The target is an AsnC family transcriptional regulator from Synergistaceae.

Target sequence: MGARRMDLDATDWRILAYLRRNARATFQEIGSAVAMTRPAVRERVLRMEEAGLIAGYRAEIEPDVLGRTVHVMVHFKFHGDRAYAGRPNDVLIRFLNACPRVIRYWEIYGELDFLIEAAFASKEELHRFLDDLRAYGFVRSHLIALACLGPFPDPQGEGADGEGG

Starting minibinder sequence: ESLMEKEFDTIKAYVKANGSKNTPEVQKLLAELESLLKKIKALKKVVDHDDPELQQLYIQSFYTHMRILELISQ

The predicted pose of the binder on its target:
């Protein structure tokens, strides 16, 4: 079973907003920000994690710092009918999971089958990646000019009363 | 070695290990796929990736590959 539905109170939303901006915040720092004790914050965060509302924590890694300056979104559509979908999907997913240049990918509905975010050290490396994909589908790549996380959480927007907002 | 070449090698190894799958139809399709891969490799050296002939070869190789997988899964 996936993430369970939770009823979130105003404090829960403020904790989520704080963690969204700084996932390394201590329970004490969060408590100071939301007027709660450290143990109370800890209990709420652990419940959010157990419920799957907080799905995990990841470092956000900047590809440019690794010399991977060719940052792209690849649009992918399989050759042929999705009636073969189990086998073509398996090959593609296996390939993507084995490629350390792939940052993230989505299987989607509509005119495309996959969106693939990746970063390469050179145009030549990108072209080799695209050539591998062309055996299985049509591809088009777009340079990513800006990659940002949106504000996400919400009810009432944490920054609504923030002067730095 | 390209992804398609790796997948082709995997299929060949499977058919070799499973002789009952090495039917005349599978043999013909494996030969066809090998020929298509050689044509693709040669053409890539002289045309751009959006060349219509190259795209048709990719499509043919995809369907040939999928047909082989269908037959050997029976």
């Amino acid at each position: 079973m996936g993430a369970r539905r939770m009823d979130l109170d105003a404090t829960d939303w403020r904790i989520l907003a704080y963690l969204r901006r700084n996932a390394r915040a201590t329970f004490q720092e969060i408590g100071s920000a939301v007027a709660m004790t450290r143990p109370a914050v800890r209990e709420r965060v652990l419940r959010m994690e157990e419920a799957g509302l907080i799905a995990g924590y990841r470092a956000e890694i900047e590809p440019d710092v690794l010399g991977r300056t060719v940052h792209v979104m690849v649009h992918f559509k399989f050759h042929g009918d999705r009636a073969y979908a189990g086998r073509p999907n398996d090959v593609l997913i296996r390939f993507l999971n084995a490629c350390p240049r792939v940052i993230r990918y989505w299987e989607i509905y509509g005119e495309l089958d996959f969106l693939i975010e990746a970063a390469f050290a050179s145009k030549e490396e990108l072209h080799r990646f695209l050539d591998d994909l062309r055996a299985y589908g049509f591809v088009r790549s777009h340079l990513i000019a800006l990659a940002c996380l949106g504000p996400f959480p919400d009810p009432q927007g944490e920054g609504a009363d923030g002067e730095g907002g | 070695e390209s992804l398609m070449e790796k997948e082709f090698d995997t299929i060949k190894a499977y058919v070799k290990a499973n002789g009952s799958k090495n039917t005349p139809e599978v043999q013909k399709l494996l030969a066809e796929l090998e020929s298509l891969l050689k044509k693709i490799k040669a053409l890539k050296k002289v045309v751009d990736h959006d060349d219509p002939e190259l795209q048709q070869l990719y499509i043919q190789s995809f369907y040939t590959h999928m047909r082989i997988l269908e037959l050997i899964s029976q």

All structures here are computed, and every effect is a prediction drawn from the modelled interface rather than a measurement.

The first design makes two mutations in the binder, Glu7→Asn and Ile59→Leu. Glu7, in helix 1, forms a salt bridge with target Arg94 and rests against Val91, while Ile59, in helix 3, contacts target His79 and Phe138. Predicted affinity falls sharply, and the starting binder remains the parent sequence. The variant cannot be placed reliably on the target. Loss of the salt bridge is a plausible cause, but this design does not separate the two mutations.

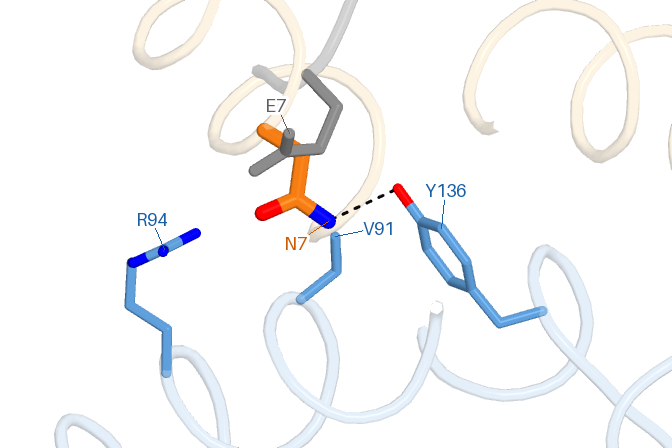
Glu7→Asn near target Val91, Arg94 and Tyr136, with the old side chain gray, the new one orange and target residues blue. Dashes in these pictures mark polar contacts in a single prediction; the discussion ignores those that don't recur across predictions.

Tyr58→Arg and Tyr63→Lys together replace two aromatic residues in helix 3. Tyr58 lies against target Arg134 and Ala135, and Tyr63 against target Gly80 and Tyr84. The pair is predicted to be strongly deleterious and is dropped. No dependable binding geometry emerges, probably because flexible, charged side chains substitute poorly for one or both rings.

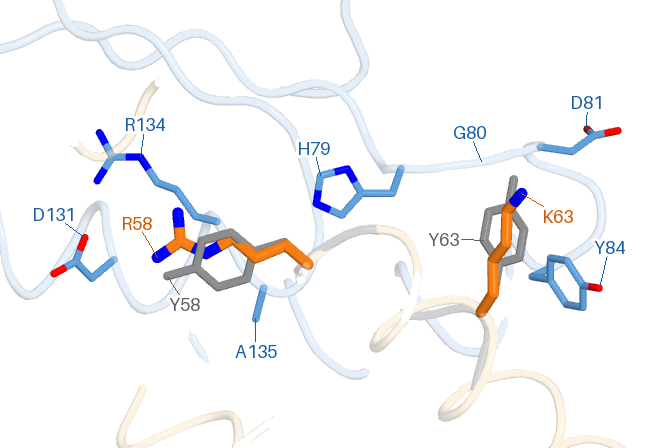
Tyr58→Arg and Tyr63→Lys, overlaid on the parent's pose, with target residues including Gly80, Tyr84, Arg134 and Ala135.

Glu7→Gln changes only the binder residue that meets target Val91 and Arg94. Computed binding goes down steeply, so Glu7 stays. The model no longer settles on a bound arrangement. Glutamine has nearly the size and shape of glutamate, which suggests that the negative charge facing Arg94 is what matters.

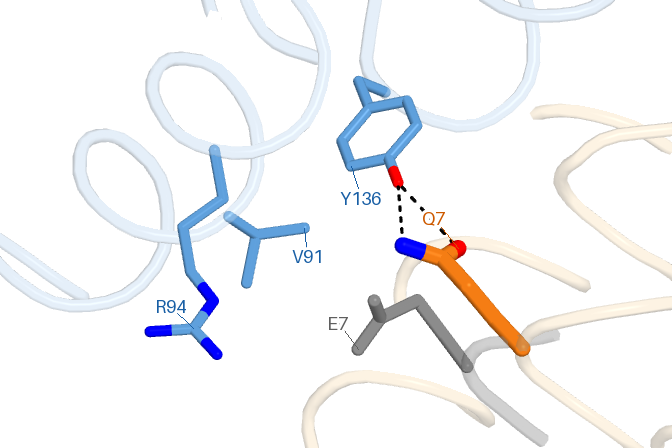
Glu7→Gln beside target Val91, Arg94 and Tyr136.

Tyr58→Lys, made alone, removes the ring that covers target Arg134 and Ala135. This design is predicted to bind far more weakly and is set aside. Its placement is too uncertain to show new contacts, but lysine offers no flat packing surface and may also be repelled by Arg134.

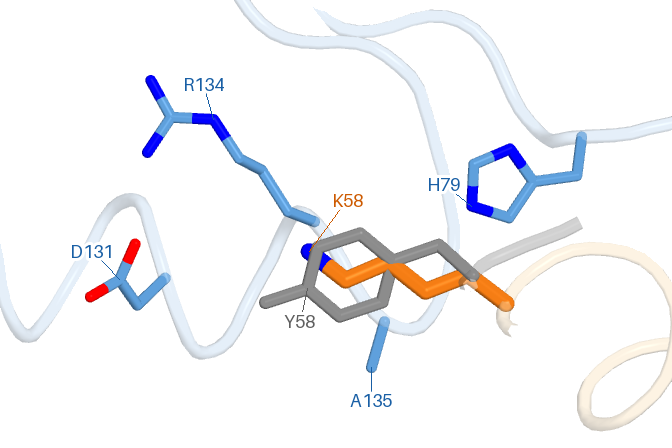
Tyr58→Lys with target His79, Asp131, Arg134 and Ala135.

Tyr58→Gly removes that same side chain from target Arg134 and Ala135 without adding a charge. Again predicted affinity falls a long way, and the parent sequence is unchanged. This complex is also unresolved, so repulsion cannot account for every result at position 58. The common factor appears to be the missing ring, though glycine may also loosen the helix.

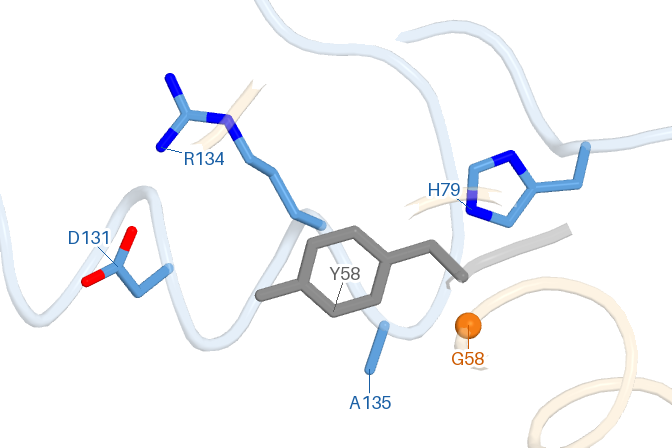
Tyr58→Gly with target His79, Asp131, Arg134 and Ala135.

Thr10→Lys alters a helix 1 residue that has no consistent contact with the target. Predicted affinity rises, and this design becomes the parent sequence. Lys10 sits near target Arg94, where two positive charges would ordinarily be unfavorable, so the contacts do not explain the gain. One possibility is that lysine, a better helix former than threonine, steadies the helix bearing Glu7.

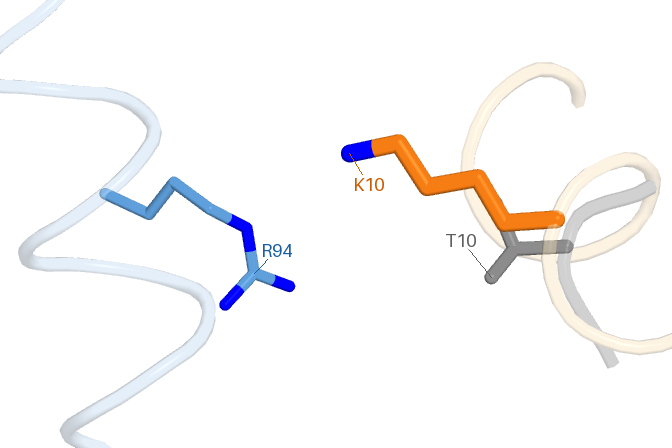
Thr10→Lys near target Arg94.

In helix 3, Met66→Ile replaces a side chain nestled against target Tyr84 and Pro88. The mutation is predicted to be deleterious and is not kept. Isoleucine still reaches both residues, so the difference may lie in fit, with the longer, unbranched methionine adapting better to the two rings.

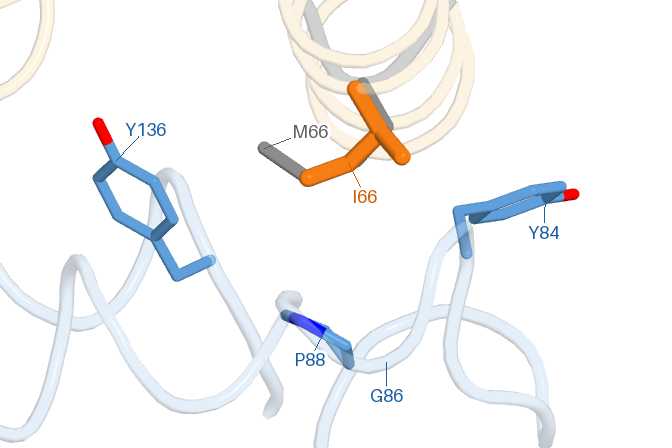
Met66→Ile among target Tyr84, Gly86, Pro88 and Tyr136.

Ser2→Thr adds a methyl group near the binder's N-terminus, where serine only grazes target Asp132. Computed binding is essentially unchanged, and the parent sequence keeps Ser2. Threonine makes the same marginal contact, which suggests that the extra methyl has little to engage.

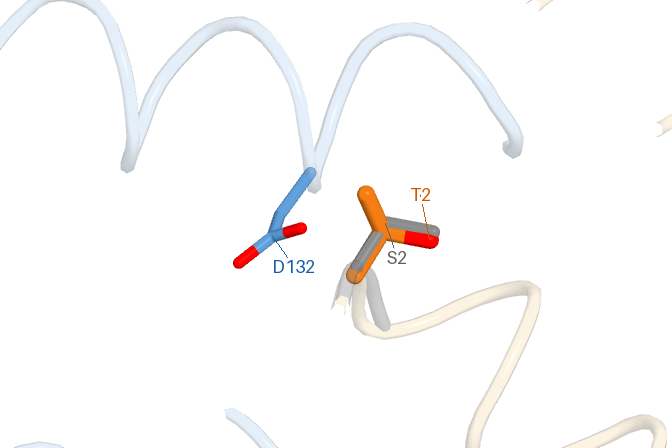
Ser2→Thr near target Asp132.

His49→Ser shortens a binder loop residue that both hydrogen bonds to target Arg134 and leans against it. The design is predicted to bind more weakly, so His49 is retained. Serine still touches Arg134 but makes no hydrogen bond, presumably because its hydroxyl cannot reach where the histidine nitrogen does.

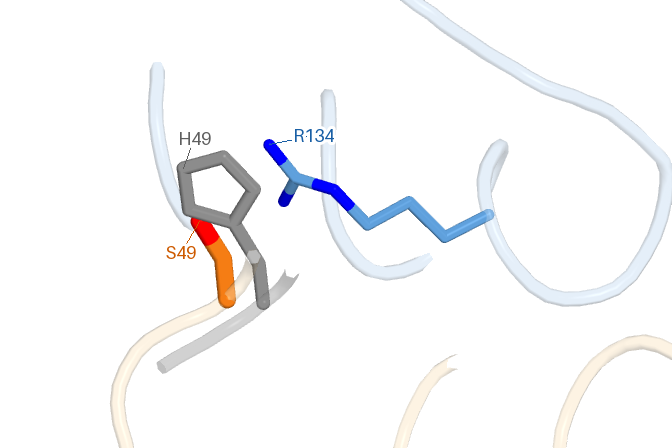
His49→Ser beside target Arg134.

Tyr63→Met exchanges the helix 3 ring that meets target Gly80 and Tyr84 for a flexible hydrophobic chain. A large fall in predicted affinity follows, and the mutation is discarded. There is no trustworthy model of this complex. Hydrophobicity alone seems insufficient here, and the target loop may need a broad aromatic face to lie against.

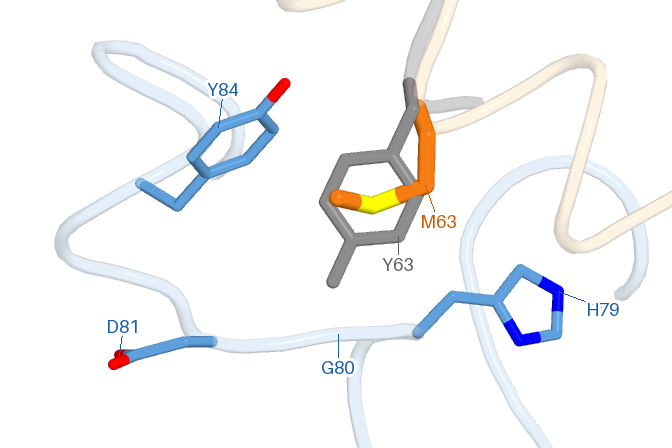
Tyr63→Met with target His79, Gly80, Asp81 and Tyr84.

Lys10→Glu reverses the binder's positive charge next to target Arg94. Computed binding goes down, leaving Lys10 in place. Despite its complementary charge, Glu10 forms no lasting contact with the target, and elsewhere binder His49 loses its hydrogen bond to target Arg134. The effect may be indirect, since simple charge matching would favor the opposite result.

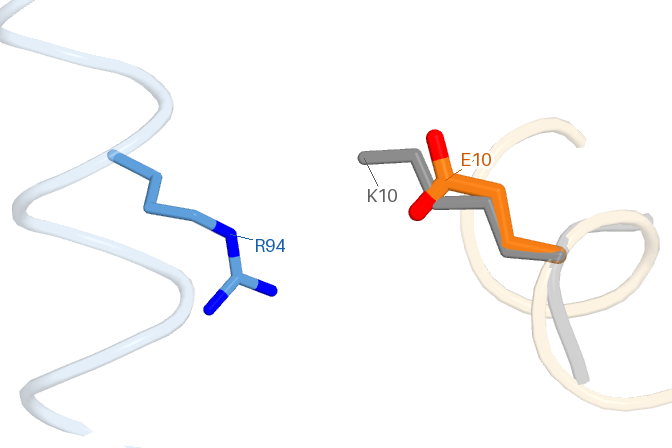
Lys10→Glu near target Arg94.

The next design combines Phe8→Val in helix 1 with Ser61→Ala in helix 3. Phe8 has no regular partner on the target, and Ser61 only brushes target Ala135. Together the mutations are predicted to be beneficial, and both enter the parent sequence. Neither new residue holds a target contact, so the gain may come from within the binder, through helix stability or packing between helices. Neither mutation can be credited alone.

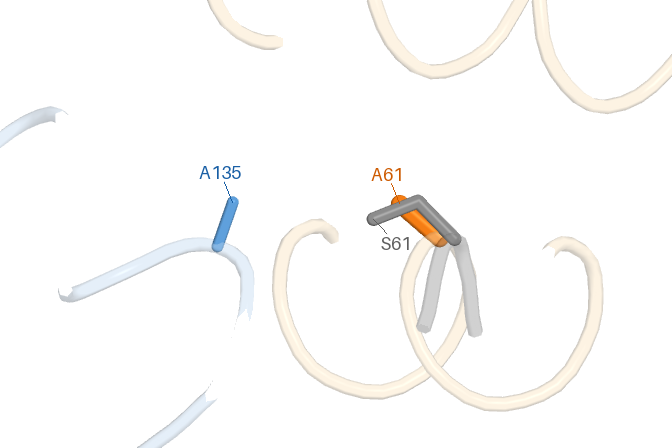
Ser61→Ala near target Ala135.

His65→Trp enlarges a helix 3 residue that, in the current parent sequence, sits against target Tyr136 and hydrogen bonds to it. Predicted affinity falls, and histidine stays. Tryptophan keeps the packing with Tyr136 and extends to target Pro88 and Val91, but the hydrogen bond is gone. The added surface apparently does not repay the loss of that specific polar interaction.

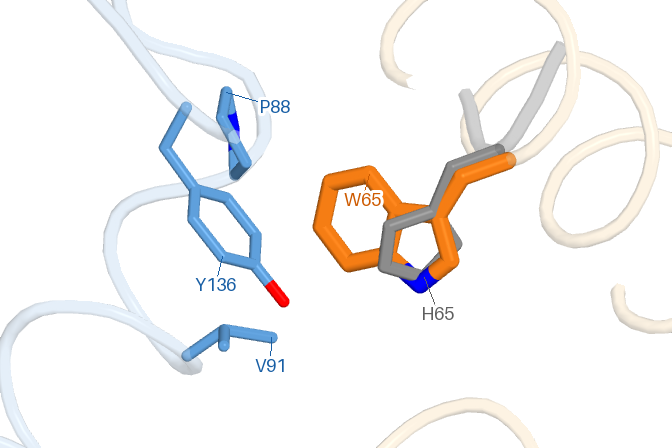
His65→Trp among target Pro88, Val91 and Tyr136.

His49→Gln is paired with Glu70→Val. Binder His49 supplies a hydrogen bond and packing to target Arg134, whereas Glu70, late in helix 3, makes no persistent target contact. This combination is predicted to bind more weakly and is not carried forward. Gln49 stays against Arg134 without the hydrogen bond, and Val70 just skims target Tyr84. The resemblance to His49→Ser points to the lost bond, although Val70 may contribute.

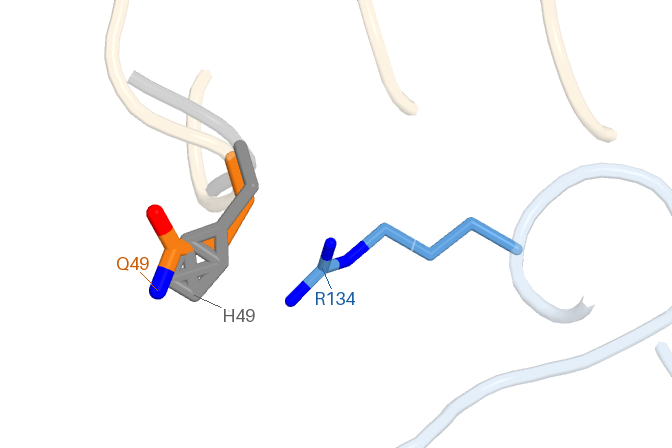
His49→Gln beside target Arg134.

Phe62→Ser removes a helix 3 ring surrounded by target Phe78, His79, Pro88 and Tyr136. Computed binding goes down, and the parent sequence stands. Of those partners, serine keeps only His79, while binder Ile59 picks up contact with target Phe138. That adjustment probably cannot compensate for leaving a largely hydrophobic pocket underfilled.

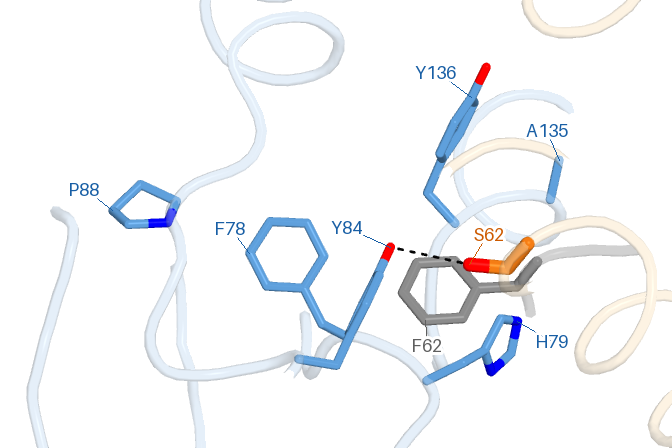
Phe62→Ser with target residues including Phe78, His79, Pro88 and Tyr136.

Glu1→Arg reverses the side-chain charge of the binder's first residue, which has no stable contact with the target. The design is predicted to bind more tightly, and the mutation is kept. Arg1 finds no steady partner either, but binder Phe62 now also meets target Gly80, and binder Met66 meets target Gly86. Longer-range electrostatics or a small shift in seating might be responsible, though no direct contact explains the link.

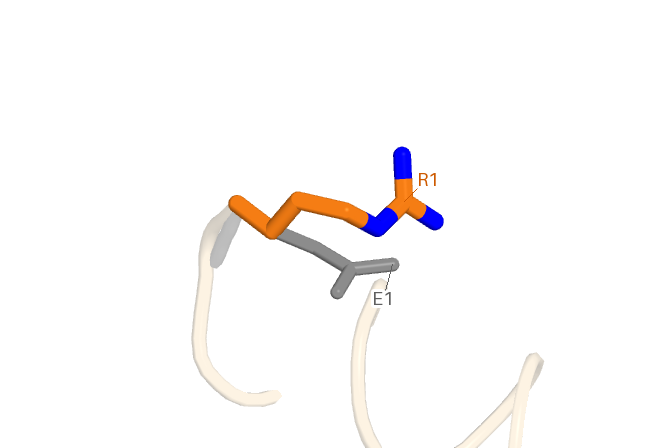
Glu1→Arg, with no target residue near enough to be drawn.

Glu7→Ala trims the helix 1 side chain that touches target Val91 and pairs with target Arg94. The mutation is predicted to be severely deleterious and is rejected. As with asparagine and glutamine, the binder's position on the target becomes uncertain. All three replacements lack the carboxylate, supporting the inference that the salt bridge anchors this helix.

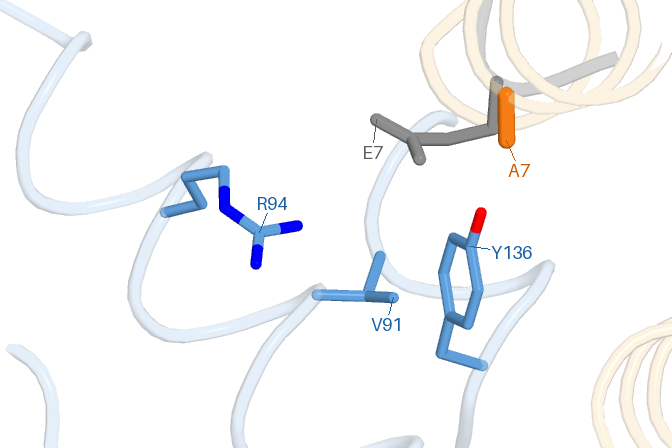
Glu7→Ala beside target Val91, Arg94 and Tyr136.

The best design overall carries Glu1→Arg, Phe8→Val, Thr10→Lys and Ser61→Ala. It is predicted to bind far more tightly than the starting sequence, and its interface is modelled with confidence.

Final sequence: RSLMEKEVDKIKAYVKANGSKNTPEVQKLLAELESLLKKIKALKKVVDHDDPELQQLYIQAFYTHMRILELISQ

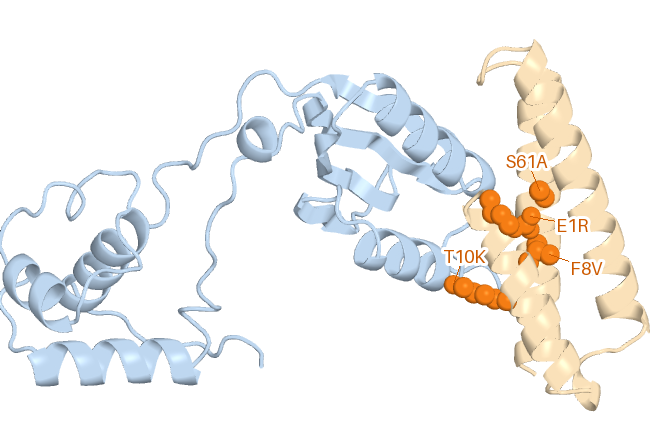
The whole final complex, with the target pale blue, the binder pale orange and side chains that differ from the start as orange spheres.

Against this target, the predictions favor three binder features above all: a negative charge at position 7 for target Arg94, an aromatic ring at 58 for target Arg134 and Ala135, and another at 63 for target Gly80 and Tyr84. They also favor a large hydrophobic ring at 62 and a flexible methionine at 66, both contacting target Pro88, along with histidines at 49 and 65 that hydrogen bond to target Arg134 and Tyr136, respectively. In the final model, binder Leu3 and Met4 lie along the target helix spanning Asp132 to Tyr136, and binder Lys44 forms a salt bridge with target Asp131, but no mutation tests these positions.

The changes to avoid, by these predictions, are neutralizing Glu7, removing the helix 3 aromatic rings, substituting branched isoleucine at 66, and giving up either histidine's hydrogen bond, even for broader contact. The computed gains come from outside the main contacts, with positive residues at 1 and 10 and the combination of Val8 and Ala61, while the central interface residues stay intact.